The target was a Sigma-70-like protein from Bacillales.

Target sequence: MEMTTTKRQELQRKADVLKQYEVYGYQVAYYLLENEQLAAQAATQALIELLKDEQFFNQPESCQKQRTKQLCMKQSLLAKMSVSASNPSLSRT

Starting nanobody, numbered sequentially along the chain: QLQLVESGGGLVQAGGSMRLSCAASRNIYGFFMGWHRQAPGKQRELVAKIGLITTDYADSVKGRFTISRDNTKNTVYLQMNSLKVEDTAVYYCAATNRPNGETYWGQGTQVTVSS

Backbone model:
């Protein structure tokens, strides 16, 4: 089933909103992870979650920024836990 | 220090296709990458950019050009289809890792579209 013109326009609008937060989300994740690959992966997962959150796209920019920060922090902590589980010696400081 | 080297440019007939590559000297996982072009006598303009999950295109190339990246190969691509004479330009790869950070540029690759 092909996507309608209206659905394509709505997806583009959501993408335009998310573009505003990609750099910020990456910076939040990098602050916590200090690793470019992990930070990009964590921020990517957070942005994918935001794309699925319909209410996000109707909120003011301050709320959008705060939500982006919260999800990037969540994904960063999940990434830290996965690294620790794969290499327990790194987590014993 | 990030060095960018473009390749894949050349001569192509209108209606044809061409793929540009941009090889980076280090990993590009935190970099927001783009392609710009400069036609003779004109200012450099953005053609396409790629972030973490979003892409963006100039209106003049939308539907014809596709930007992609392969972070494991530190390479960004520009697939150009349905080329027009007005696409003739020097194409530059660009990279930045923050909004207020330094932009890194390649030396450019010439694309010439003949009618």

All structures and binding effects described here were predicted by computation, and none was measured.

The first candidate carried the binder mutations Gly30→Ile, Thr55→Gln and Asp56→Glu. Gly30 had grazed the target's Tyr26, while Thr55 made a backbone hydrogen bond to target Lys19, and Asp56 lay against that lysine in a salt bridge. The combination was predicted to diminish binding, so the start remained the running best. Ile30 reached target Tyr26 and Glu36, but only the salt bridge survived at positions 55 and 56, suggesting a looser hold on Lys19.

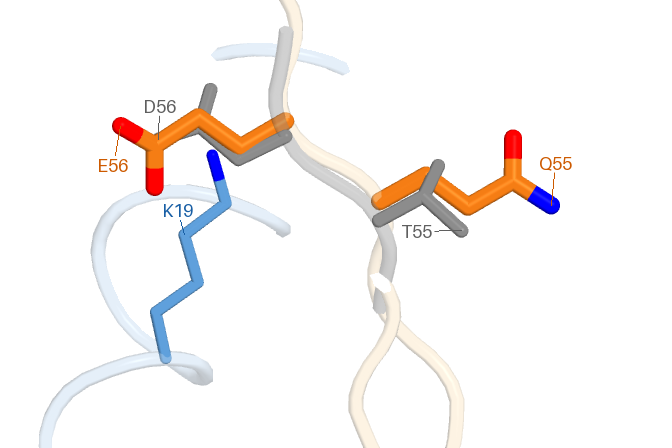
Asp56→Glu and Thr55→Gln beside target Lys19, with old side chains gray, new ones orange and target residues blue. Each close-up shows one of several predicted models, with close polar atoms joined by dashes; a bond that most other predictions lack is treated as absent in the text.

Next came Tyr29→Asn in the binder's CDR1 loop, where the tyrosine had rested on target Gln37. Predicted binding was essentially unchanged, and the mutation was not kept. Asparagine only brushed target Gln37 and Ala40, so the ring apparently contributed little in this design.

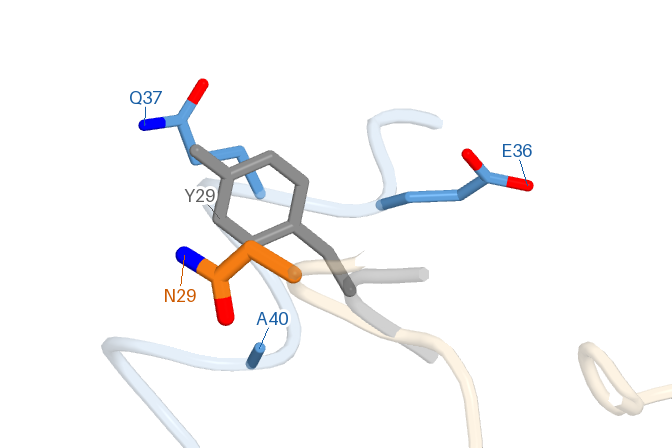
Tyr29→Asn near target Glu36, Gln37 and Ala40.

Arg26→Lys, Leu52→Thr and Asp56→Leu were tried together. Arg26 and Asp56 had formed salt bridges with target Glu36 and Lys19, respectively. Leu52, in CDR2, had covered target Ala40, Ala43 and Leu47 while its backbone bonded to Glu22. This candidate was predicted to diminish binding sharply. No reliable complex emerged, perhaps because it removed a charge pair and put a polar group on a hydrophobic patch.

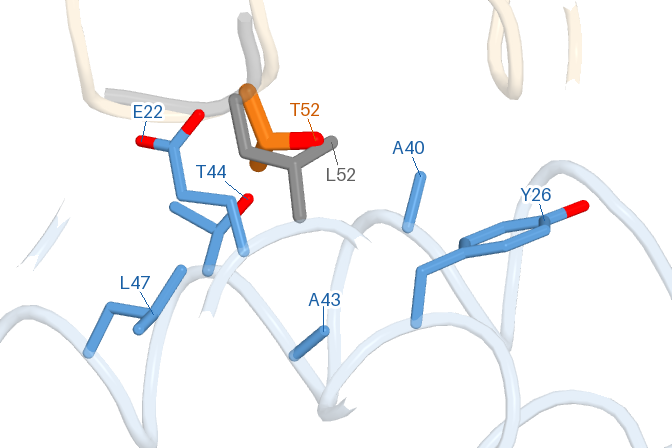
Leu52→Thr, overlaid on the earlier pose, among target Glu22, Ala40, Ala43 and Leu47.

Another candidate combined Phe32→Tyr, Thr54→Glu and Thr55→Tyr. Phe32 had leaned on target Glu22 and Val23, Thr54 had touched Lys19 and hydrogen-bonded to Glu22, and Thr55 had bonded to Lys19 through the backbone. The mutations were predicted to diminish binding greatly, and the binder's placement became uncertain. A glutamate beside the target's Glu22 could plausibly have caused repulsion.

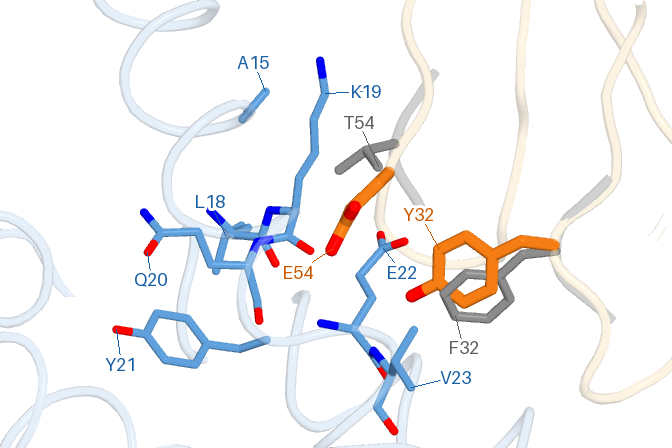
Thr54→Glu and Phe32→Tyr, overlaid on the earlier pose, with target Lys19, Glu22 and Val23.

Arg26→Phe and Pro99→Gly changed the partner of target Glu36 and a CDR3 proline that sat on target Val23. A steep fall in binding was predicted, with no dependable structure. Either the lost charge or a floppier loop might have been responsible.

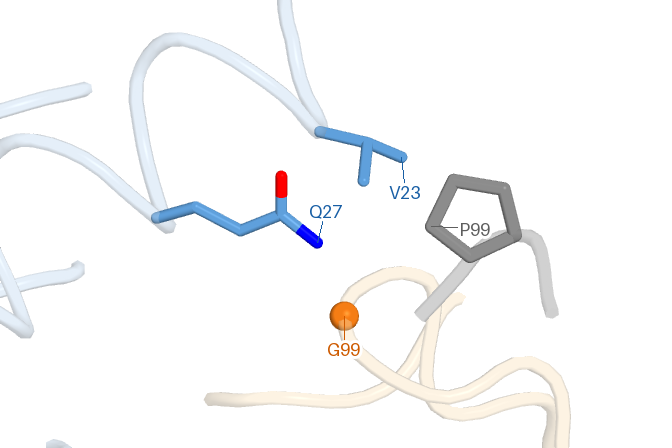
Pro99→Gly, overlaid on the earlier pose, near target Val23 and Gln27.

Tyr29→Phe, Phe32→Ser and Thr54→Ser followed. On the target, Tyr29 had touched Gln37, Phe32 had touched Glu22 and Val23, and Thr54 had met Lys19 and Glu22. Together they were predicted to diminish binding severely. Each mutation trimmed a contacting side chain, but without a trustworthy complex the cause remained open.

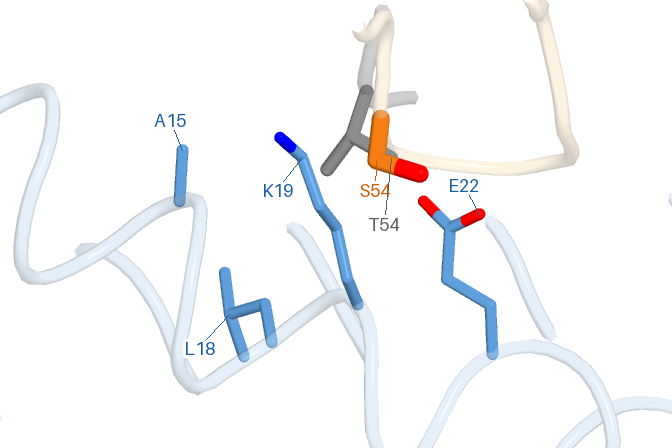
Thr54→Ser, overlaid on the earlier pose, with target Ala15, Leu18, Lys19 and Glu22.

Phe32→Tyr was then paired with Leu52→Phe, altering the ring on target Glu22 and Val23 and the leucine over Ala40, Ala43 and Leu47. The pair was predicted to diminish binding markedly and gave no convincing arrangement. Both replacements were larger, so crowding was one possibility.

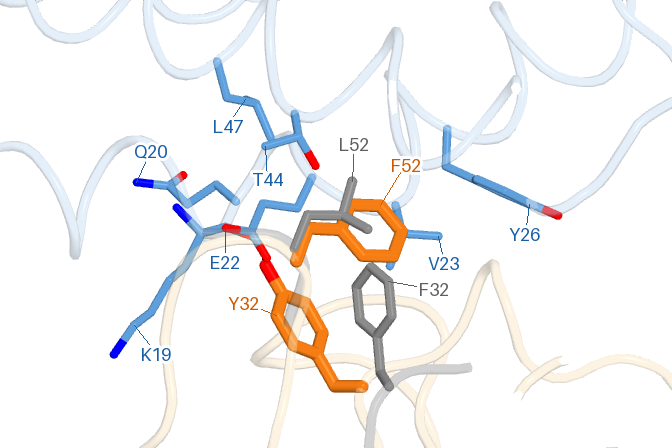
Leu52→Phe and Phe32→Tyr with target Glu22, Val23, Tyr26 and Leu47.

The next candidate joined Gly30→Ile to Pro99→Leu. The glycine had scarcely reached target Tyr26, and the proline had lain on Val23. This was predicted to boost binding greatly, and it became the running best. Ile30 settled against target Tyr26 and Glu36, and Leu99 against Tyr26, Gln27 and Tyr30. The binder's Arg98 gained contact with target Tyr26 and a salt bridge to Glu22, while its Ile53 and Thr54 lost their backbone bonds to that glutamate. Covering the target's tyrosines with hydrophobic side chains probably helped, though neither mutation was tested alone.

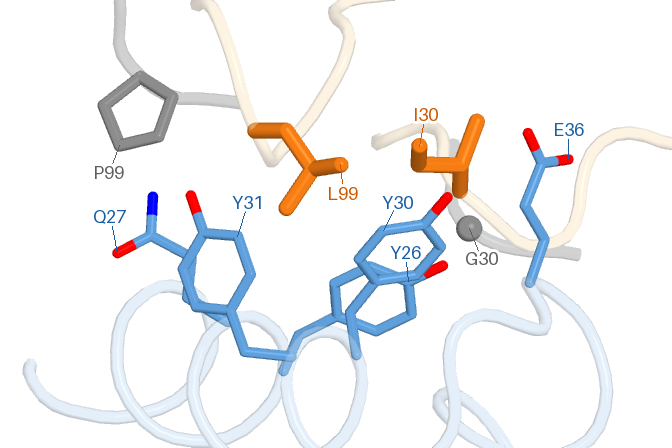
Pro99→Leu and Gly30→Ile, with the old binder overlaid on the new pose, beside target Tyr26, Gln27, Tyr30 and Glu36.

On that background came Tyr29→Phe. The tyrosine now lay across target Glu36, Gln37 and Ala40 and hydrogen-bonded to Gln37. Binding was predicted to stay about level, and tyrosine was retained. Phenylalanine covered the same residues, which suggested that the hydroxyl was dispensable.

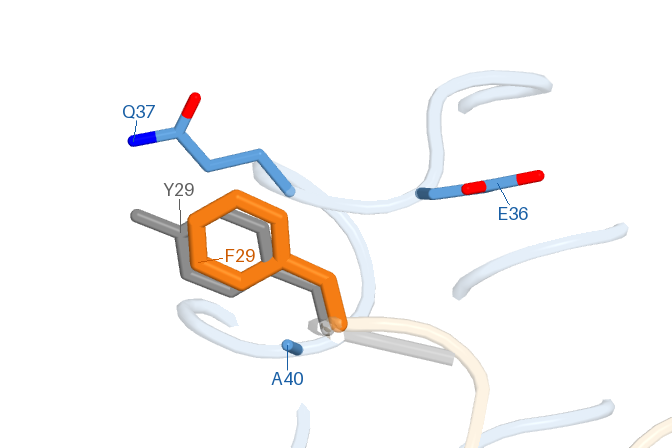
Tyr29→Phe against target Glu36, Gln37 and Ala40.

Tyr29→Pro replaced the same ring over target Glu36, Gln37 and Ala40. It was predicted to diminish binding substantially. Proline reached only Gln37, and the binder's Leu99 lost touch with target Gln27. Since asparagine had been tolerated earlier, proline's constraint on the backbone may have mattered more than the missing ring.

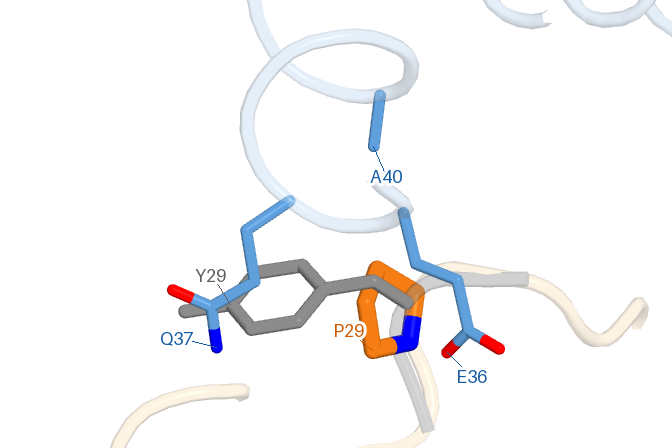
Tyr29→Pro beside target Glu36, Gln37 and Ala40.

In CDR2, Gly51→Val and Ile53→Leu changed a glycine that skimmed target Glu22 and an isoleucine resting on target Leu47. They were predicted to diminish binding heavily, and no credible complex formed. Added bulk or shifted branching might have distorted the loop around the binder's Leu52.

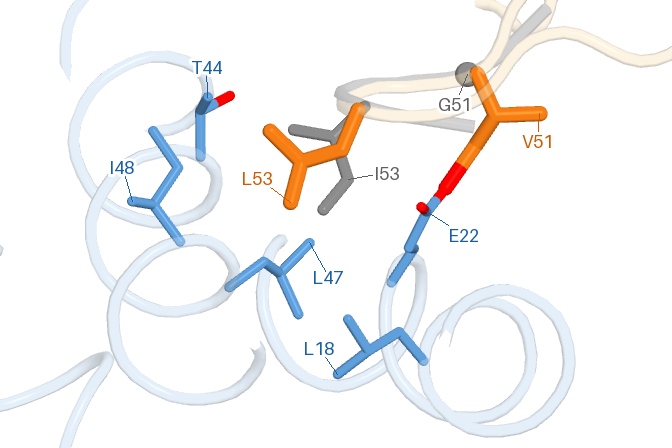
Ile53→Leu and Gly51→Val with target Glu22, Thr44, Leu47 and Ile48.

Gly51→Ala, Leu52→Val and Arg98→Asp came as a set. All three old residues had met target Glu22, the glycine only faintly. Leu52 had also covered the hydrophobic patch, and Arg98 had contacted target Tyr26 and Gln27. Predicted binding diminished sharply, leaving the geometry unresolved. Reversing the charge near Glu22 and shortening the leucine were both plausible causes.

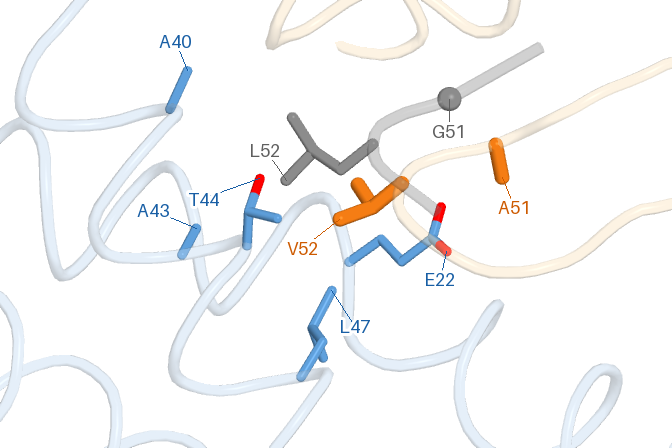
Leu52→Val and Gly51→Ala with target Glu22, Ala40, Ala43 and Leu47.

Another set comprised Tyr29→Phe, Thr54→Gly and Asp56→Thr. Tyr29 had bonded to target Gln37, while Thr54 and Asp56 had both held target Lys19. The candidate was predicted to diminish binding greatly and could not be placed reliably. Because Tyr29→Phe alone had been neutral, suspicion fell on the mutations around Lys19, including the loss of its acidic partner.

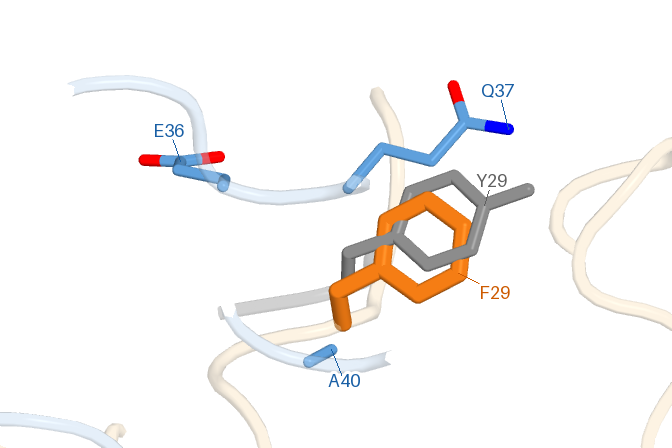
Tyr29→Phe near target Glu36, Gln37 and Ala40.

Arg26→Tyr and Leu99→Phe replaced the arginine paired with target Glu36 and the leucine on target Tyr26, Gln27 and Tyr30. They were predicted to diminish binding severely, with no well-defined complex. Every candidate that replaced the binder's Arg26 had fared badly, hinting that it mattered, although phenylalanine might also have fitted poorly.

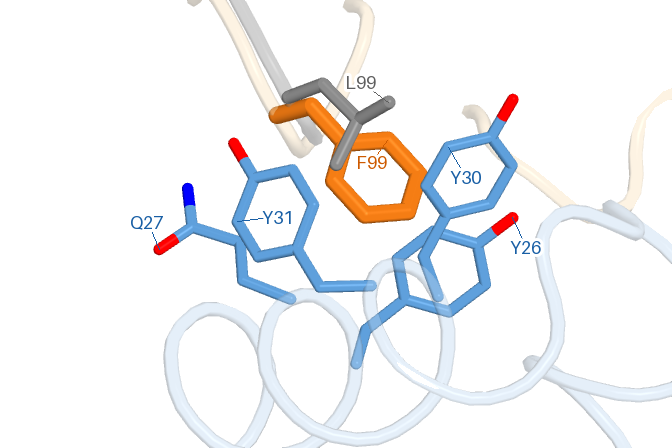
Leu99→Phe, overlaid on the earlier pose, with target Tyr26, Gln27, Tyr30 and Tyr31.

Ile30→Leu reshaped the side chain lying against target Tyr26 and Glu36. It was predicted to boost binding and was carried into the running best. Leucine kept the same partners. Elsewhere, the binder's Ile53 and Thr54 regained their backbone bonds to target Glu22, while Phe32 lost its contact and Arg98 its salt bridge with that residue. The different branching may have let CDR2 seat better, but the local contacts did not explain the gain.

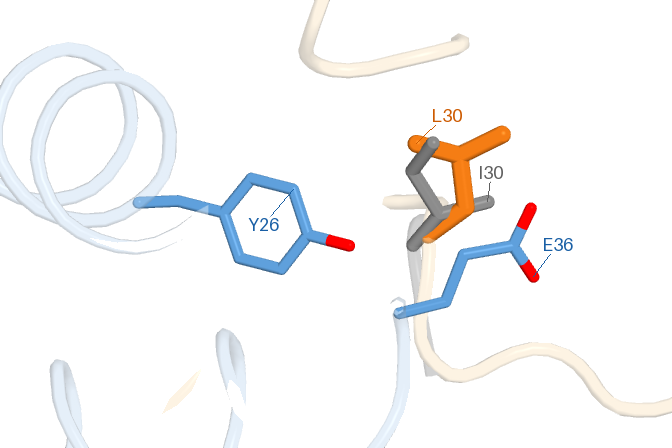
Ile30→Leu against target Tyr26 and Glu36.

Tyr29→Phe was next combined with Leu99→Pro. Tyr29 had spanned target Glu36, Gln37 and Ala40, and Leu99 had spanned Tyr26, Gln27 and Tyr30. The pair was predicted to diminish binding steeply, and no settled structure resulted. Given the earlier tolerance of Phe29, losing the leucine's reach to the target tyrosines seemed the likelier cause.

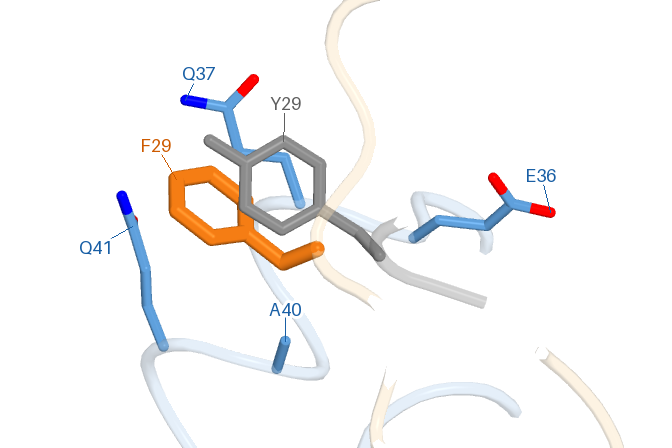
Tyr29→Phe with target Glu36, Gln37, Ala40 and Gln41.

Ile53→Lys changed a residue that had touched target Leu47 and bonded through its backbone to Glu22. It was predicted to diminish binding greatly. The nanobody docked differently, with Lys53 making a backbone hydrogen bond to target Glu36. A charged side chain was probably ill suited to the nonpolar surface at Leu47.

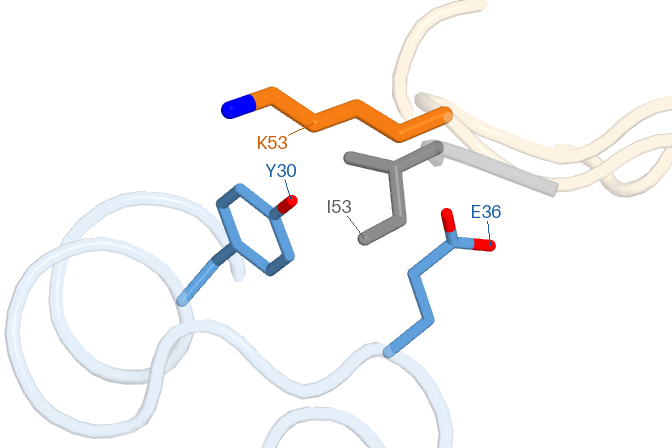
Ile53→Lys, with the old binder overlaid on the new pose, near target Tyr30 and Glu36.

Leu30→Gly, Phe32→Ser and Gly51→Asn were tried together. Leu30 had rested on target Tyr26 and Glu36, Phe32 had rested on Val23, and Gly51 had just grazed Glu22. This candidate was predicted to boost binding and became the running best. Asn51 pressed against target Glu22, whereas Gly30 kept only glancing contacts and Ser32 had no stable partner. The smaller residues may have made room for the asparagine, but the contacts did not fully explain the gain, and no single mutation could be credited.

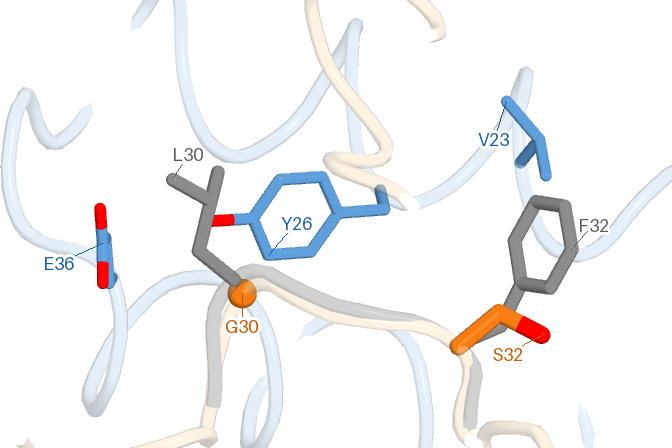
Leu30→Gly and Phe32→Ser near target Val23, Tyr26 and Glu36.

That candidate was the best overall. It differed from the start by Phe32→Ser, Gly51→Asn and Pro99→Leu, which together were predicted to boost binding greatly, with a confidently modelled interface.

Final sequence: QLQLVESGGGLVQAGGSMRLSCAASRNIYGFSMGWHRQAPGKQRELVAKINLITTDYADSVKGRFTISRDNTKNTVYLQMNSLKVEDTAVYYCAATNRLNGETYWGQGTQVTVSS

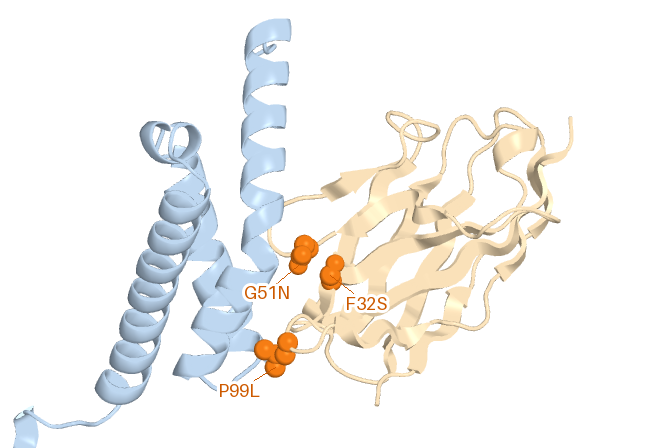
The whole final complex, with the target pale blue, the binder pale orange and the side chains that differ from the start as orange spheres.

What, then, did this target want? The predictions favored a CDR2 whose backbone bonded to target Glu22 and Lys19, supported by a small hydrogen-bonding Thr54 and an acidic Asp56 facing the lysine. They favored aliphatic Leu52 and Ile53 over the target's Ala40, Ala43, Thr44 and Leu47. In CDR3, they favored the long side chain of Arg98 along target Tyr26, and a hydrophobic Leu99 against Tyr26, Gln27 and Tyr30. In CDR1, they favored a positive Arg26 opposite target Glu36 and accepted either tyrosine or phenylalanine at position 29. Binder positions 30 and 32 depended on context, with small residues doing well alongside Asn51.

The clearest things to avoid were proline at binder position 29 and lysine at 53. Replacing Arg26, Leu52, Thr54, Thr55, Asp56, Arg98 or Leu99 also went with diminished predicted binding, though always alongside other mutations, so their individual importance remained an inference.